Design review of a minibinder against a tick UEV domain-containing protein

The starting design was a 72-residue minibinder modelled with helices 1 and 4 lying against a UEV domain-containing protein from Ixodidae.

Target sequence: MPQSLDQYLSSLLTKYHYADQAKKDITNALQHYRNLSPTSAQFVFNDGTKKELFCLDGTIPVTYKGATYNIPVCIWLLDTHPYNSPMCYVKPTAYMQIKVSRHVDQTGRVFLPYLHEWNPASSDLLGLIQVMIIVFGETPPVFSKPQEDGSPAYPPRATTGGVSSALPCH

Starting binder: MSEEFIERLIILAKQQGASSGFLRRIIKLMKNRDNLTEEAIKEALKEEKERNPRLYRIVYNALLYYEREYFQ

Binder helix 1 reached from target T63–G66 across I134 and Q130 to H32 and Y33. Helix 4 ran from the target's S122 loop past Y114 and V131 to R102 and H103. Every structure and binding outcome here was computed, not measured. Edits are to the binder, and each variant was compared with the parent, the best design up to that point.

1. P53M and R54T changed helix 4, where P53 rested on target S122 and R54 bonded to the P120 and A121 backbone and paired with D124. The variant was predicted to be a far weaker binder than the parent. No reliable pose emerged; losing the salt bridge or the rigid proline could have been responsible.

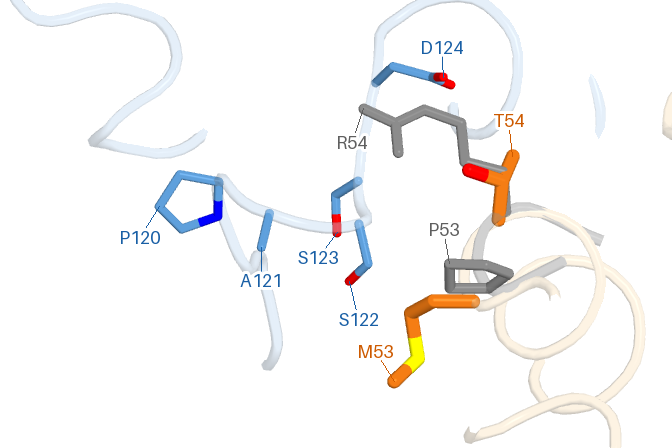
R54T and P53M beside target P120–D124, with old side chains gray, new ones orange and target residues blue. Here and below, any dashes link polar atoms that lie close in one sampled model; a bond that most other predictions lack is treated as absent in the text.

2. R54N and I58L replaced the partner of target D124 and an isoleucine lying on target G127 and V131. In silico, affinity declined. N54 made neutral hydrogen bonds to target S122 and D124, while L58 moved to Q130. Both the lost charge pair and the uncovered V131 were plausible costs.

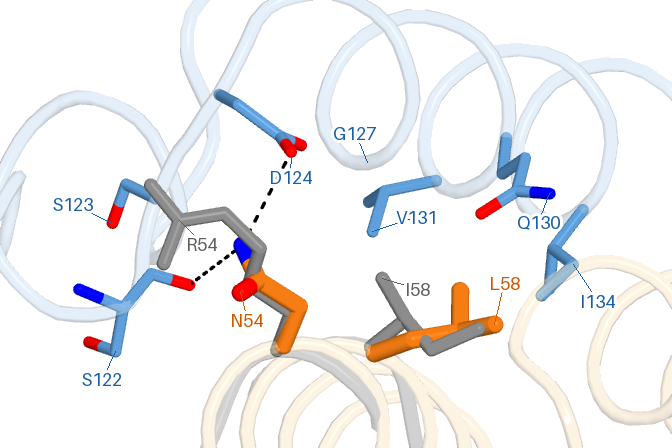
R54N and I58L near target S122, D124, G127, Q130 and V131.

3. E4W was paired with P53L. E4, in helix 1, had lain against target T63 and Y64 and bonded to the K65 and G66 backbone; P53 had touched S122. The predicted effect was strongly affinity-reducing, with no dependable pose. Tryptophan cannot accept hydrogen bonds as glutamate does, but the proline edit could equally have mattered.

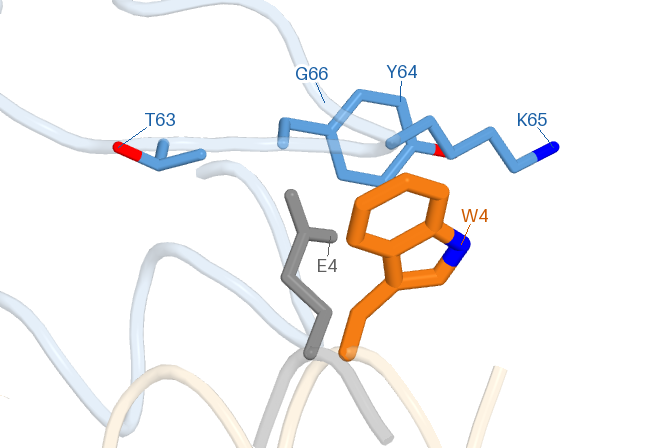
E4W beside target T63–G66.

4. R57H altered a helix 4 arginine that touched target E117 and S122 and bonded to the E117 backbone. The prediction called for much reduced binding. H57 kept those contacts and added target Y114 and S123, but binder R8 lost its bonds to target G137 and E138. The short ring may have shifted the binder at helix 1's expense.

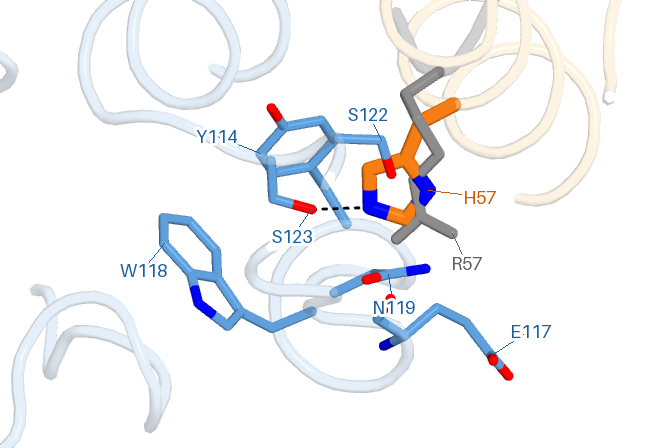
R57H among target Y114, E117, S122 and S123.

5. Q15M replaced a helix 1 glutamine that leaned on target H32 and hydrogen-bonded to Y33 and Q130. According to the prediction, the variant held the target less well. M15 found no stable contact, and binder L12 lost some of its own. This polar patch probably needed the amide.

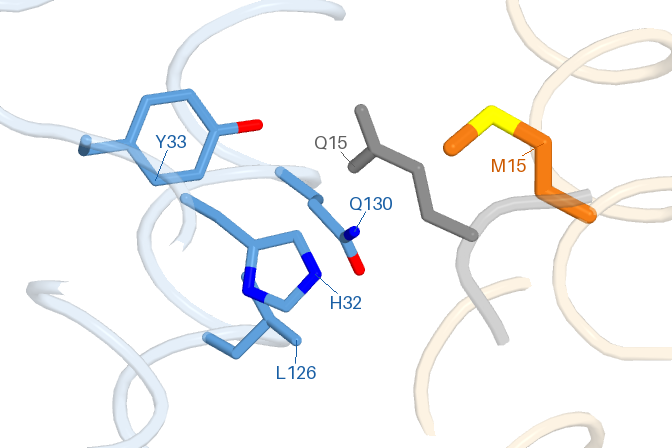
Q15M near target H32, Y33 and Q130.

6. R54K exchanged the arginine that bonded to the target P120 and A121 backbone, touched S122 and paired with D124. The modelled complex suggested tighter binding, and this variant became the parent. K54 kept the salt bridge and packing without the backbone bonds, which therefore seemed dispensable. The contacts did not explain the gain.

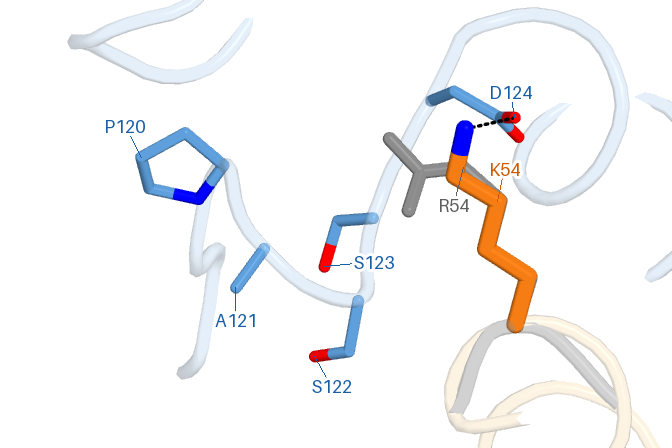
R54K beside target P120–D124.

7. E4N and K54P replaced the glutamate at target T63–G66 and the lysine paired with target D124. The variant was computed to be a much weaker binder, and its placement was uncertain. Proline removed the charge and may have distorted helix 4, while asparagine may have fallen short of the target backbone.

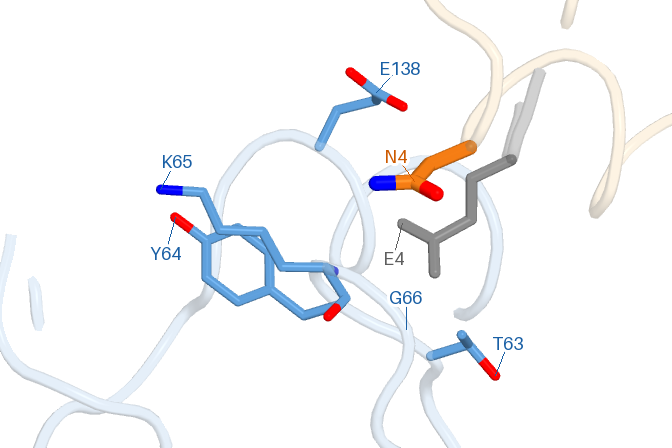
E4N near target T63–G66 and E138.

8. N61Y and Y65F changed helix 4. N61 had touched target Y114 and V131 and bonded to the Y114 backbone; Y65 had lain on target H103, V135 and E138 and bonded to T139. In silico, affinity improved, and both edits were carried forward. Y61 spread over target P113, Y114 and E117, hydrogen-bonding to E117, while F65 kept the packing without the T139 bond. The broader ring contact at 61 was a plausible reason, though neither edit was tested alone.

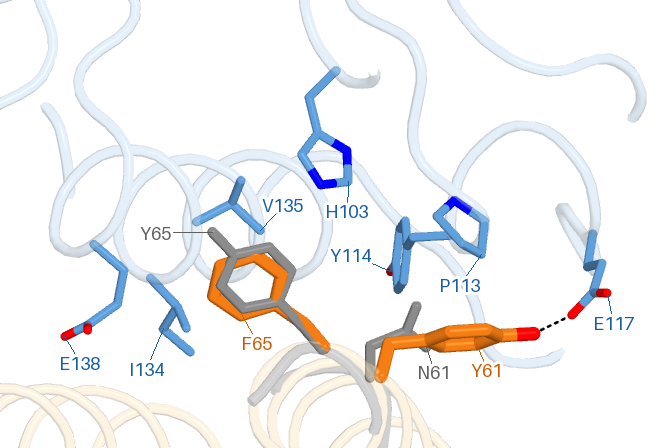
N61Y and Y65F among target H103, P113, Y114, E117, V135 and E138.

9. L9I changed a helix 1 leucine that only grazed target I134. The predicted effect was affinity-neutral, and the parent was retained. I9 was just as peripheral, which probably left little to gain or lose.

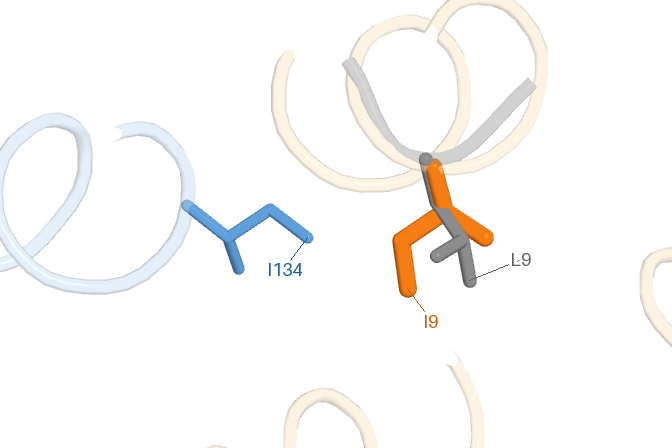
L9I near target I134.

10. R57H returned alongside A62K. In this parent, R57 touched target Y114, E117, S122 and S123, and A62 sat against target I134. The prediction called for sharply reduced binding. The binder adopted another pose, with H57 bonded to target K51 and K62 brushing Y83 and N84. Lysine probably fitted poorly against hydrophobic I134, but R57H had already done badly alone.

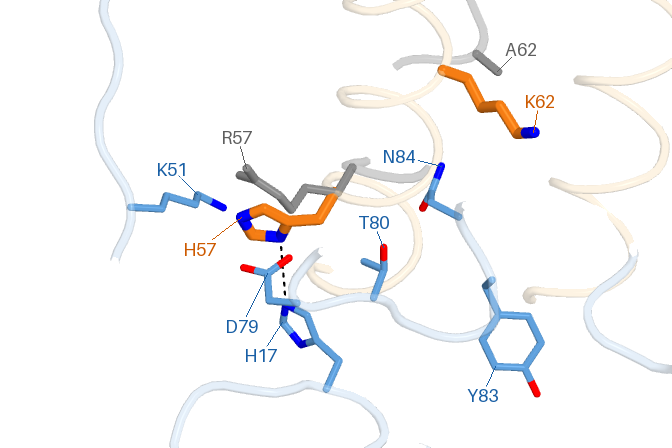
R57H and A62K near target K51, Y83 and N84, with the old binder laid onto the new pose.

11. F5Q and Y61H replaced two rings: F5 on target I134 and E138, and Y61 on target P113, Y114 and E117. According to the prediction, the binder's hold weakened. Q5 hydrogen-bonded to target E138 but left I134, and H61 no longer reached E117. Either loss could have accounted for the decline.

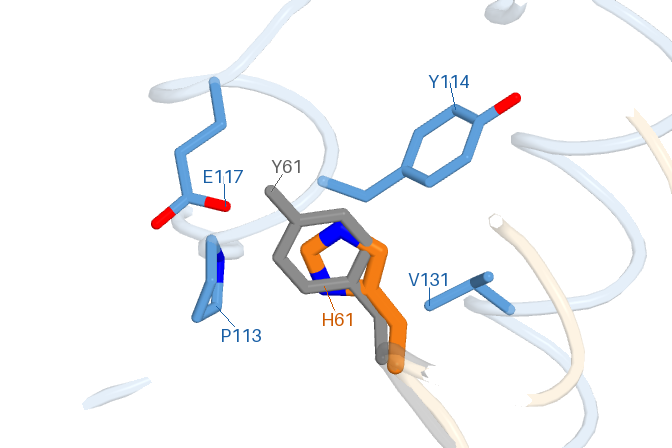
Y61H near target P113, Y114 and E117.

12. F65N removed the ring lying on target H103, V135 and E138. The modelled complex suggested looser binding. N65 hydrogen-bonded to target H103 and still touched V135, but left E138. One polar bond apparently could not replace a broad aromatic surface.

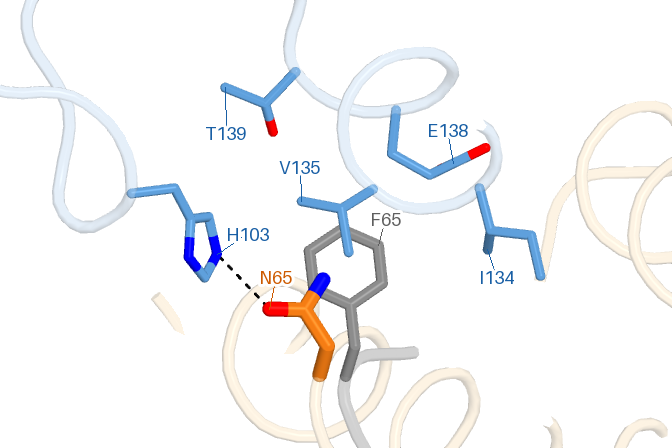
F65N among target H103, V135 and E138.

13. L12M and Q15W changed helix 1, where L12 covered target Q130, I133 and I134, and Q15 bonded to Y33 and Q130. The variant was predicted to be a weaker binder. M12 reproduced the leucine's contacts, whereas W15 lay on target H32 and Y33 without hydrogen bonds. Together with Q15M, this pointed to the missing amide, although L12M could have contributed.

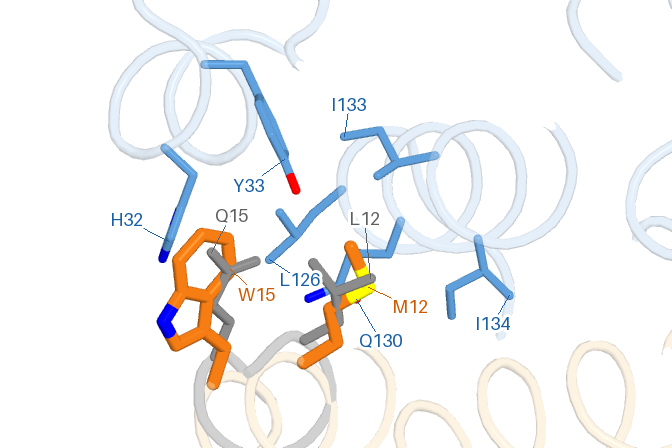
L12M and Q15W near target H32, Y33, Q130, I133 and I134.

14. E4H and L12Y replaced the glutamate at target Y64–G66 and the leucine on target Q130, I133 and I134. In silico, affinity fell steeply. H4 made no lasting contact, Y12 lost target I133, and binder Q15 let go of target H32 and Y33. A bulky tyrosine may have pried helix 1 outward just as its anchor at position 4 disappeared.

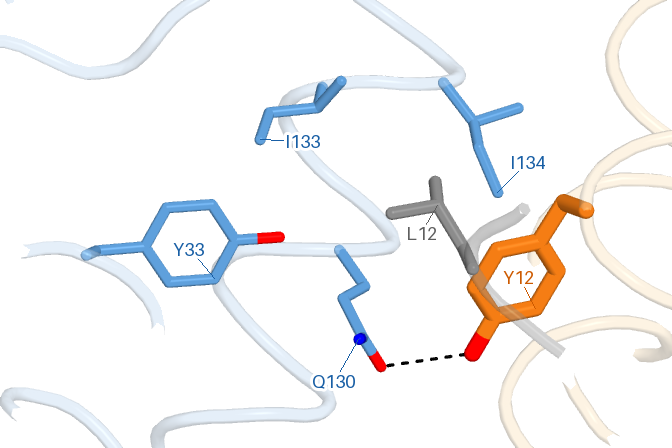
L12Y near target Y33, Q130, I133 and I134.

15. R57Q replaced the arginine that touched target Y114, S122 and S123 and bonded to the E117 backbone. The edit was predicted to be affinity-neutral and was not kept. Q57 lost the E117 bond but stayed on target Y114 and hydrogen-bonded to both serines. Set against R57H, this suggested that a flexible polar side chain mattered more than charge.

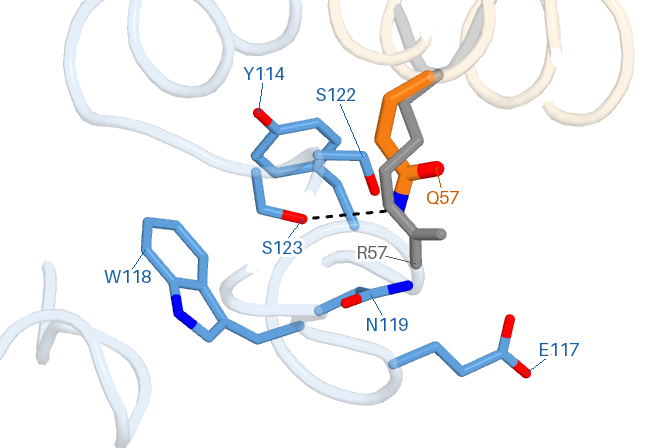
R57Q among target Y114, E117, S122 and S123.

16. K54R restored arginine opposite target S122 and D124, and R68Q changed a helix 4 residue that skimmed target R102 and P113. The prediction called for reduced binding. R54 kept the salt bridge but traded target S122 for L126, Q68 made a backbone hydrogen bond with R102, and helix 1 shed contacts. This agreed with the earlier preference for lysine, though R68Q was not isolated.

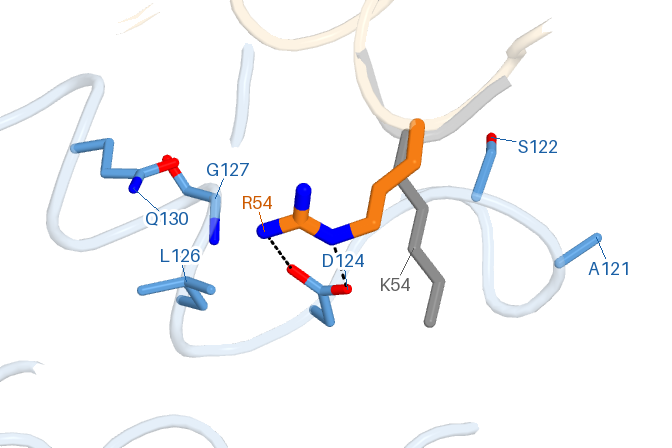
K54R near target S122, D124 and L126.

17. A62V and R68K changed the alanine against target I134 and the arginine at the fringe of target R102 and P113. According to the prediction, the variant held the target less well. V62 added target V131 and K68 remained marginal, while binder E4, L12 and Q15 lost contacts. Valine may have crowded the interface or suited the helix poorly, but the two edits could not be separated.

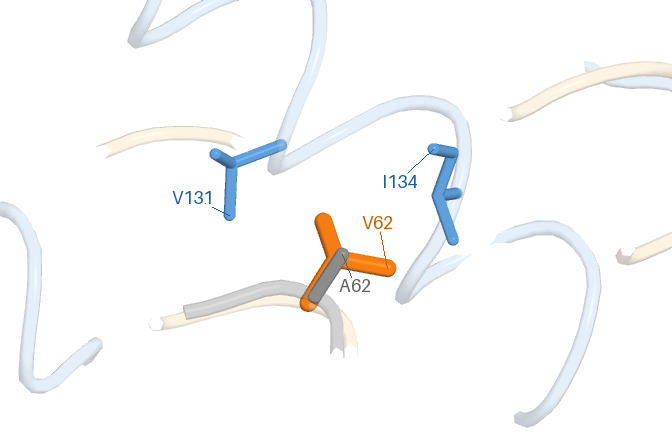
A62V beside target V131 and I134.

The best design came from variant 8 and carried R54K, N61Y and Y65F. It was predicted to bind far better than the start, with a confidently modelled interface.

Final binder: MSEEFIERLIILAKQQGASSGFLRRIIKLMKNRDNLTEEAIKEALKEEKERNPKLYRIVYYALLFYEREYFQ

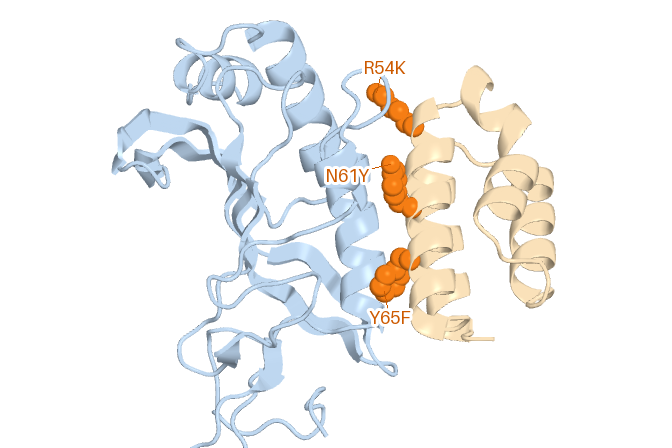
The final complex, with the target pale blue, the binder pale orange and side chains that differ from the start as orange spheres.

The predictions favored hydrophobic cover of target V131, I133, I134 and V135, supplied by binder F5, L12, I58, a small A62 and an aromatic residue at 65. Tyrosine at 61, gained together with F65, suited target P113, Y114 and E117. Around this core they favored glutamine at 15 for target Y33 and Q130, lysine at 54 for D124, and arginine or glutamine at 57 for the serine loop. Binder E4 and R8 held the target's T63–G66 stretch, and R8 also paired with E138, although R8 was never edited and E4 never alone.

The clearest edits to avoid were histidine at 57, methionine at 15 and asparagine at 65. Replacing E4 or P53, enlarging A62, or putting tyrosine at 12 also fared poorly, but only in paired edits. Extra local contacts were no guarantee of better predicted binding, especially when helix 1 lost its hold.